# An antibody Fv against a DUF2171 domain protein

R74, an arginine at the very end of the target chain, offers a binder both a positive charge and a long flank to pack against. The target is a DUF2171 domain-containing protein from Hyphomicrobiales, and the site also takes in helical residues T67 and M70–E72, R37, and a loop from P41 to H45. Every structure and effect described here is computed, and none rests on a binding measurement.

Target sequence: MVRADQIREDMEIVGNDGEHVGIVDGIDPDGEIKISRSDTPDRLHHFLPLATVEFVDDRVHLNRTSTRAMAEWR

Starting Fv: VH: QVHLVQSGAEVKEPGSSVTVSCKASGGTFDFPIVSWVRQAPGQGLEWMGGILTLLGVATSAQRFQGRVTFTADESTTTVYMDLSSLRSDDTAVYYCARLRAEDDEETGRTIRIGFDSWGQGTLVTVSS VL: EIVMTQSPATLSLSSGERATLSCRASRSVGRNVAWYQQKPGQAPRLLIYDASKRATGFSARFAGSGSGTEFTLTISSLQSEDSAIYYCQQHEYALISTFGQGTKVEIK

Folding the sequences together gives this model.
Amino acid sequence: MVRADQIREDMEIVGNDGEHVGIVDGIDPDGEIKISRSDTPDRLHHFLPLATVEFVDDRVHLNRTSTRAMAEWR
Amino acid sequence: QVHLVQSGAEVKEPGSSVTVSCKASGGTFDFPIVSWVRQAPGQGLEWMGGILTLLGVATSAQRFQGRVTFTADESTTTVYMDLSSLRSDDTAVYYCARLRAEDDEETGRTIRIGFDSWGQGTLVTVSS
Amino acid sequence: EIVMTQSPATLSLSSGERATLSCRASRSVGRNVAWYQQKPGQAPRLLIYDASKRATGFSARFAGSGSGTEFTLTISSLQSEDSAIYYCQQHEYALISTFGQGTKVEIK
Repeated sequence: MVRADQIREDMEIVGNDGEHVGIVDGIDPDGEIKISRSDTPDRLHHFLPLATVEFVDDRVHLNRTSTRAMAEWR
Repeated sequence: QVHLVQSGAEVKEPGSSVTVSCKASGGTFDFPIVSWVRQAPGQGLEWMGGILTLLGVATSAQRFQGRVTFTADESTTTVYMDLSSLRSDDTAVYYCARLRAEDDEETGRTIRIGFDSWGQGTLVTVSS
Repeated sequence: EIVMTQSPATLSLSSGERATLSCRASRSVGRNVAWYQQKPGQAPRLLIYDASKRATGFSARFAGSGSGTEFTLTISSLQSEDSAIYYCQQHEYALISTFGQGTKVEIK
């Protein structure tokens, strides 16, 4: 499982299809990834569980498509 | 104030498809998410799915997967629900609704307001 | 899937009485619960959002409460116009939602 300390502010989040999902705005105390509202289509913050992350390099790579991630985010 | 106007009632044969449209009055999408809810005669509200209109991202309740498609046309400020392989138990009133939410800047929370604007409903009758 | 369960199915009370409607979520939804009032032949109306905030156009007789998994709608002094079906709804996710099955409120 990916650790929360591997994920930093301003990292791009991409689906396993390589498509953009959002930009990291931090990790909540509950361990969810907070997505910057400036980069969401509704201009609201959204959240993804750490369990949706497959691996991290200079970006956060999800274990699902960008479309599915956005359809299921909080 | 947002007004959602839906297409008119339809009578359909089993096995056919229906498209219900939902147009935002005033000609703009001020709301990024439109949801669809149906209600069979004498029954409760059933969430069918929704669409994030600006990106065309949609999801549906599992029981409708493979039969329902949601699309949006930004140029006409209209969203569509297409339901295929109709059965008699698809007879219902179909509603579109705006989902609204706001960030509360004082607390940092997202406040989910829910469905604060509803279309008038579209009766779809599937003959038996 | 988050299941919302309402009780009772029907609440039959005299005018002026206090109605208490319950809604239970199968897992925590925080404060992300709305309540709707629906009268025959009409679309539902948003009544309560964020568990306890009253929508415009509803009397202070309507009050919502709860968080997590347990939610309550109270009508402090039933009026004849309050006869309707009331639905709770969870909004834990941005797109995905579920409704309770409804509580019918009747005036004797």

Numbering is sequential along each chain. Antibody residues are marked VH or VL, and unmarked residues belong to the target. Initially, CDR-H2 lies over P41 and the helix, CDR-H3 pairs acidic side chains with R37, and CDR-L3 runs along A71–R74. Each mutant is compared with the parent, the best design up to that point.

## The helix and the chain end

VH V57Y is predicted to be severely damaging. The valine, in CDR-H2, packs against T67, M70 and A71, whereas the tyrosine mutant has no reliable docked model. An aromatic ring is probably too large for this spot on the helix.

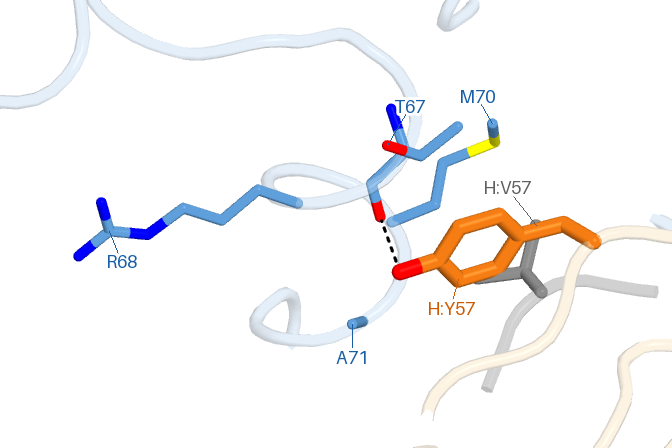
VH V57Y beside T67, R68, M70 and A71, with the old side chain gray, the new one orange and target residues blue. Here and below, any dashes link polar atoms that lie close in one sampled model; a bond that most other predictions lack is treated as absent in the text.

With VL Y93I and A94V together, predicted affinity decreases. In CDR-L3, the isoleucine keeps the tyrosine's contact with R74 and adds E72, while the valine retains the backbone hydrogen bond to W73 and reaches H46 and R74. However, VL I96 loses E72. Two β-branched neighbours may shift the loop unfavorably.

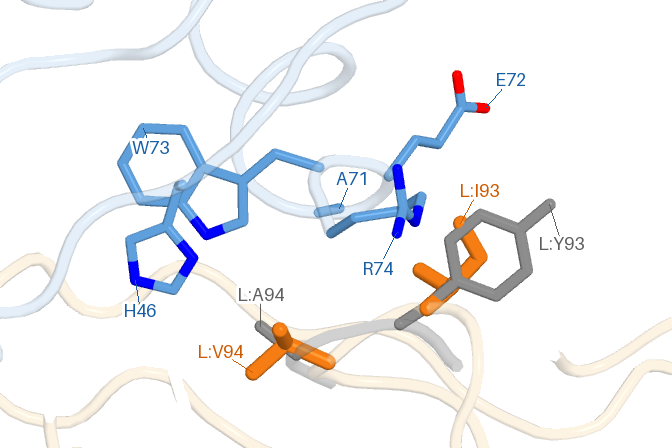
VL Y93I and A94V near H46 and A71–R74.

The mutant combining VH D103T and VL Y93S ranks lower. It gives up an aspartate that forms a salt bridge with R37 and packs on L44, along with the ring against R74. Its placement is too uncertain to reveal new contacts, and either replacement could be responsible.

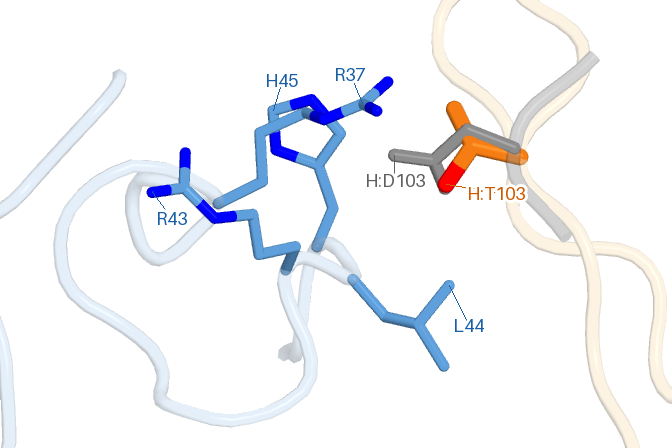
VH D103T with R37, R43, L44 and H45.

## Around the P41–H45 loop and CDR-L3

VH E102M is predicted to be tolerated, with essentially no change in rank. Glutamate and methionine both merely graze L44, although neighbouring VH D103 stops packing on it. The charge at this CDR-H3 position seems to matter little, and the parent stays as it is.

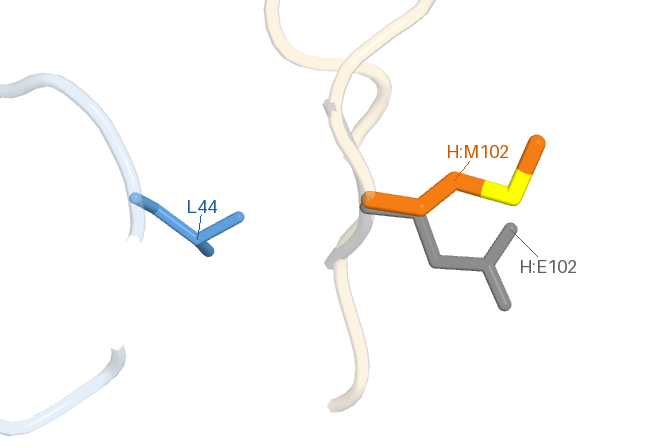
VH E102M next to L44.

VH I33V with VL Y93K and L95F is predicted to diminish binding. In the parent, these positions brush D42, lie against R74 and pack on A71, respectively. The mutant cannot be placed with confidence. Lysine could repel R74 and phenylalanine could crowd the helix, but their effects cannot be separated.

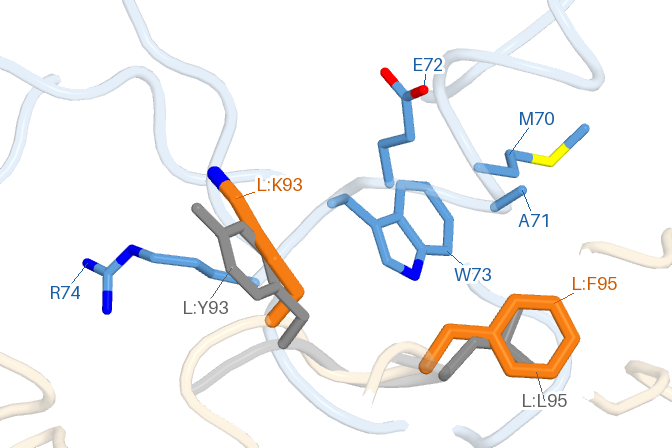
VL Y93K and L95F along M70–R74.

Pairing VH L52I with VL L95G ranks far lower. The leucines pack on P41 and A71, respectively, and no dependable pose emerges without them. Glycine removes a nonpolar side chain and isoleucine moves a branch toward the backbone, so either might spoil the fit.

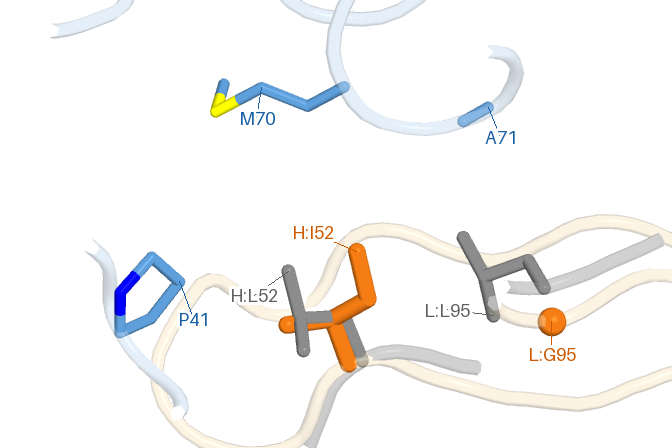
VH L52I and VL L95G with P41, M70 and A71.

VH L55V plus E105D is predicted to be advantageous. Valine still packs on P41 but lacks the leucine's contact with M70, and aspartate preserves the salt bridge to R37. Shorter side chains may hold these interactions with less flexibility, though the contacts show no evident gain. Both replacements enter the parent.

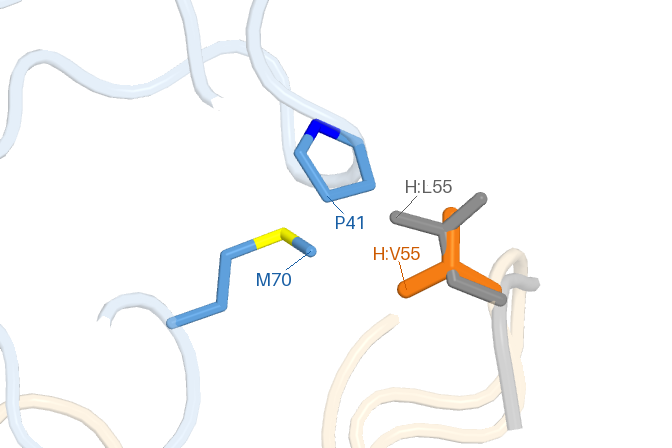
VH L55V beside P41 and M70.

Predicted affinity decreases with VH T110R. The threonine, in CDR-H3, only skims H45, while arginine packs on L44 and hydrogen-bonds to the H45 backbone. These added contacts do not explain the decline. A long side chain may simply be costly to accommodate here.

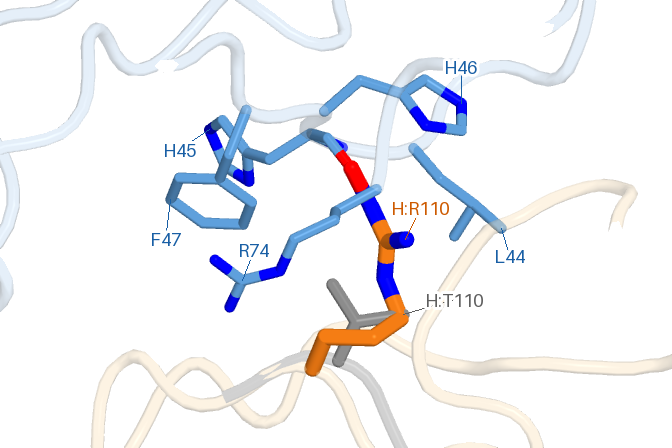
VH T110R among L44, H45, H46, F47 and R74.

The combination of VH L54I, VL G30R and VL K53N is predicted to boost binding. Isoleucine packs against P41, which the leucine scarcely reaches in this parent. The new CDR-L1 arginine sits near the like-charged R74, where glycine makes no steady contact, and neither residue at VL 53 engages the target. Closer packing on proline is a plausible cause, but it is not isolated. All three are carried forward.

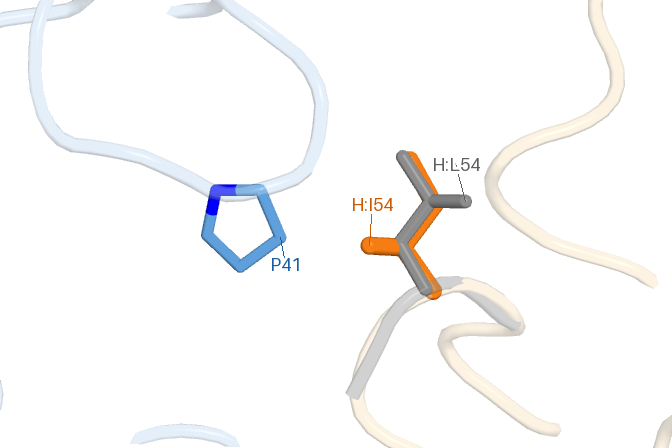
VH L54I next to P41.

## The CDR-H2 patch

VH V57G ranks much lower. Valine's packing on T67, M70 and A71 dwindles to a light touch on T67 and A71. VH L52 and V55 pick up M70, and VH L52 leaves P41, suggesting that the patch rearranges around the gap. Taken with the tyrosine result, this points to a need for a medium-sized side chain.

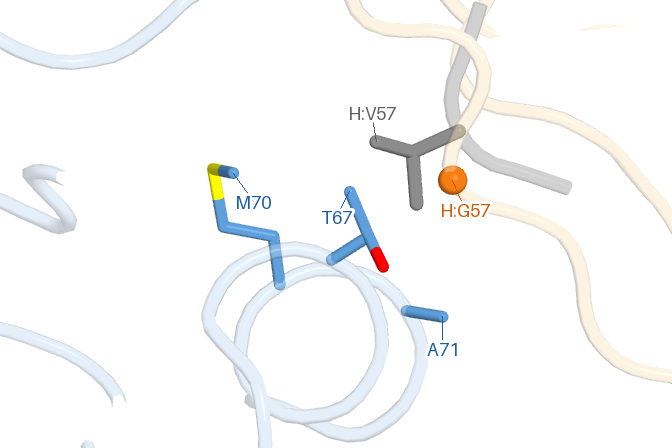
VH V57G facing T67, M70 and A71.

VH L52G is predicted to diminish binding sharply. Leucine rests on P41 and D42 in the parent, and glycine makes no lasting contact. As this replacement is made alone, it suggests that the leucine is an important support for the target loop.

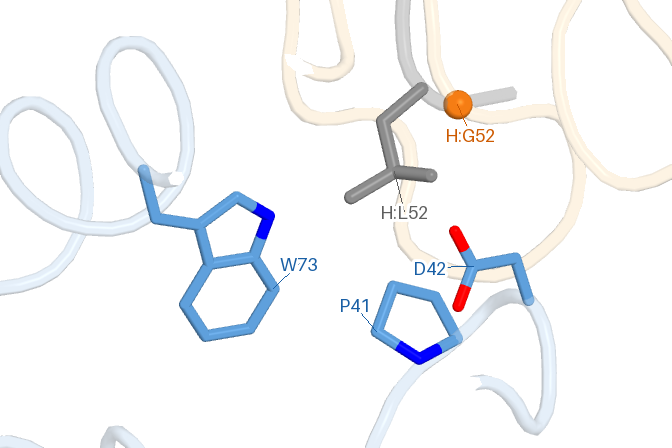
VH L52G with P41, D42 and W73.

## CDR-H3 between R37 and R74

VH T110M together with VL Y93H ranks lower. Methionine brushes H45, H46 and R74, where threonine brushes H45 and F47. Histidine keeps the packing on R74 and adds a hydrogen bond to the E72 backbone. Elsewhere, VH D103 gains a hydrogen bond to H45, VH R112 packs on R74, and VL R30 forms a salt bridge with D30. These gains leave the decline unexplained, though both positions also feature in earlier mutants that rank lower.

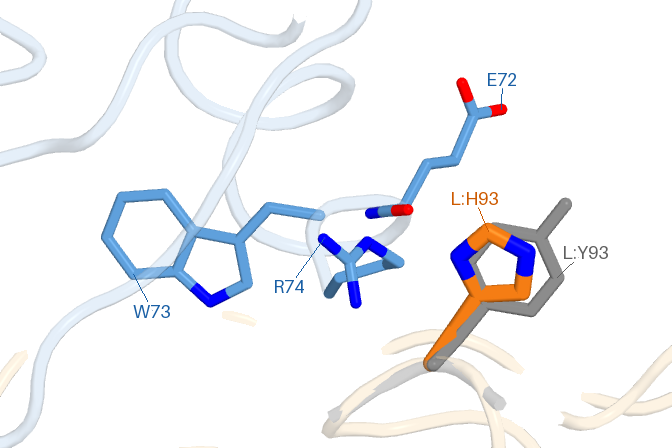
VL Y93H alongside E72, W73 and R74.

VH R112D is predicted to be highly damaging. Arginine makes only glancing contact with R74, and aspartate makes no steady contact at all, while VH T110 gains a hydrogen bond to the H45 backbone. So small a direct loss hardly accounts for the result. The arginine may help shape CDR-H3, or its charge may balance that loop's many acidic residues.

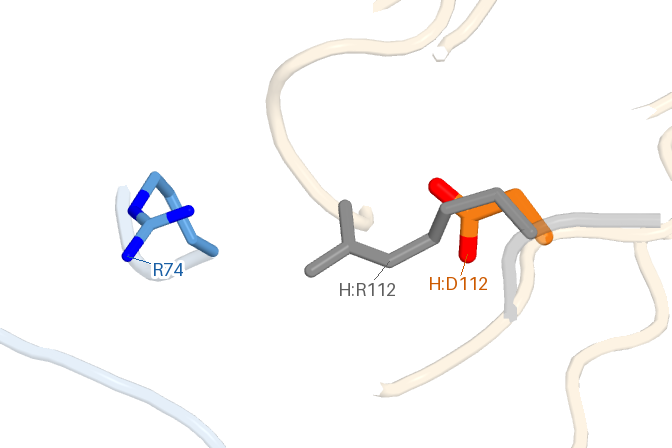
VH R112D near R74.

With VH D103P, predicted affinity increases. Proline keeps the packing on R37 and L44 but gives up the aspartate's salt bridge to R37 and its contacts with H45, including a hydrogen bond to the backbone. In exchange, VH D105 hydrogen-bonds to H45, and VH T110 packs on L44 and bonds to the H45 backbone. Proline may fix the loop in a shape that suits these neighbours. This mutant becomes the parent.

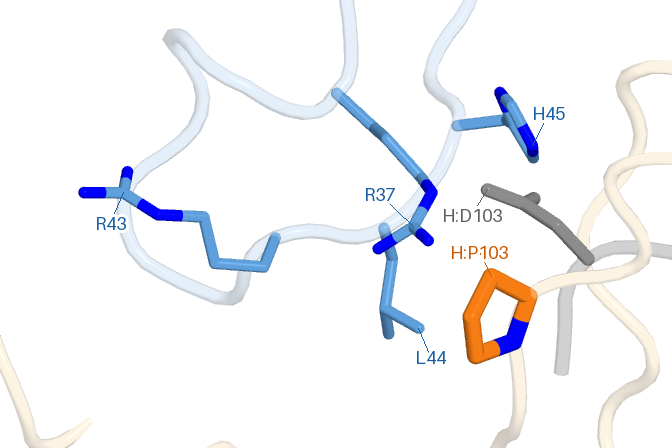
VH D103P with R37, R43, L44 and H45.

VH P103D, VH R112T and VL R30G together rank far lower. Aspartate regains the R37 salt bridge and the bond to the H45 backbone, but VH D105 loses its bond to H45. Threonine lacks the arginine's faint contacts with H45, H46 and R74, and glycine removes the like charge near R74 without adding a contact. The drop fits the single replacements at VH 103 and 112, although it cannot be apportioned among the three.

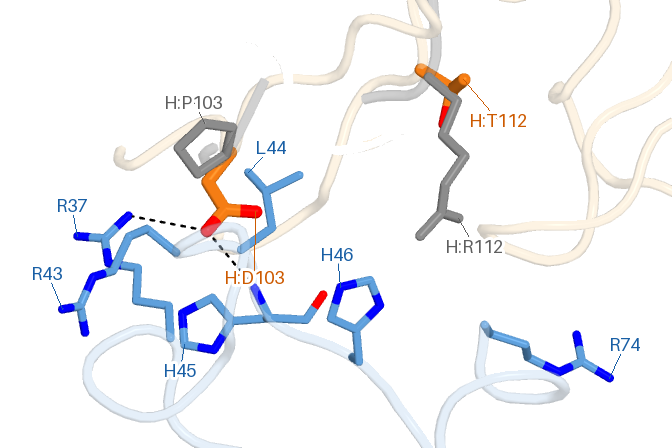
VH P103D and R112T near R37, R43–H46 and R74.

VH A101R is predicted to diminish binding greatly. Alanine barely reaches L44, whereas arginine packs on it and forms a salt bridge with D42. The contacts look favorable and do not explain the outcome. One possibility is that the extra bulk distorts CDR-H3.

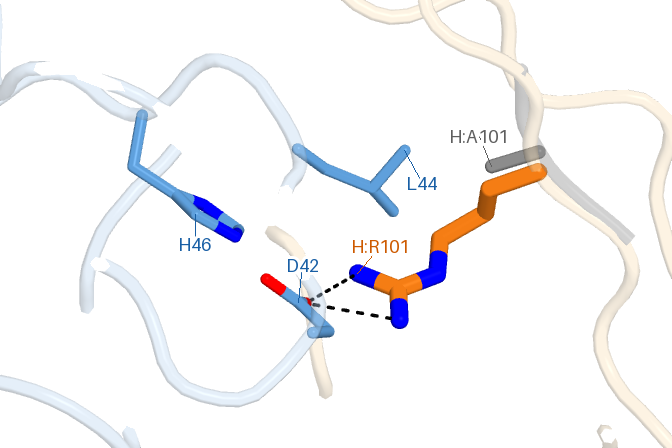
VH A101R beside D42, L44 and H46.

## The complete interface

The best design is the parent established by VH D103P. It carries VH L54I, L55V, D103P and E105D with VL G30R and K53N, ranks far higher than the starting Fv, and has a confidently modelled interface.

Best design: VH: QVHLVQSGAEVKEPGSSVTVSCKASGGTFDFPIVSWVRQAPGQGLEWMGGILTIVGVATSAQRFQGRVTFTADESTTTVYMDLSSLRSDDTAVYYCARLRAEPDDETGRTIRIGFDSWGQGTLVTVSS VL: EIVMTQSPATLSLSSGERATLSCRASRSVRRNVAWYQQKPGQAPRLLIYDASNRATGFSARFAGSGSGTEFTLTISSLQSEDSAIYYCQQHEYALISTFGQGTKVEIK

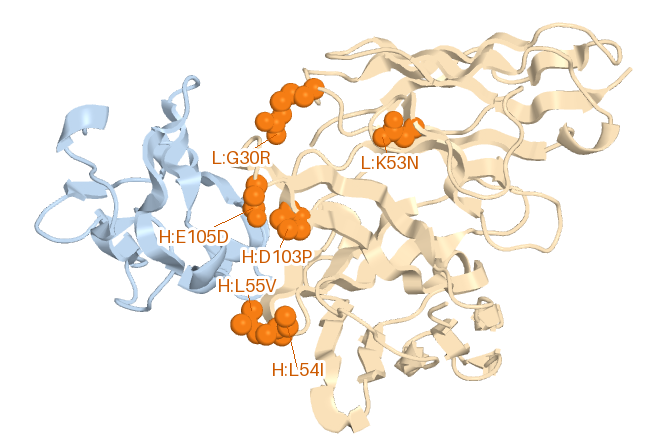
The whole complex, with the target pale blue, the Fv pale orange and side chains that differ from the start as orange spheres.

The predictions favor medium-sized aliphatic side chains across CDR-H2: valine at VH 57 against T67, M70 and A71, leucine at VH 52 against D42, and isoleucine and valine at VH 54 and 55 against P41. In CDR-H3, they favor proline at VH 103 over R37 and L44, with aspartate at VH 105 bridging R37 and H45. They also favor alanine at VH 101, threonine at VH 110, and arginine at VH 112 despite its slight contact.

Along the chain end, the preferred CDR-L3 is the original one. VL E92 and Y93 hold R74, VL A94 bonds to the W73 backbone, and VL L95 and I96 pack on A71 and E72. Every mutant that changes VL Y93 ranks lower, though always with other replacements present.

The predictions argue against glycine at VH 52 or 57, tyrosine at VH 57, aspartate at VH 112, and arginine at VH 101 or 110. On this target, they appear to reward a compact fit more than extra contacts made by long side chains.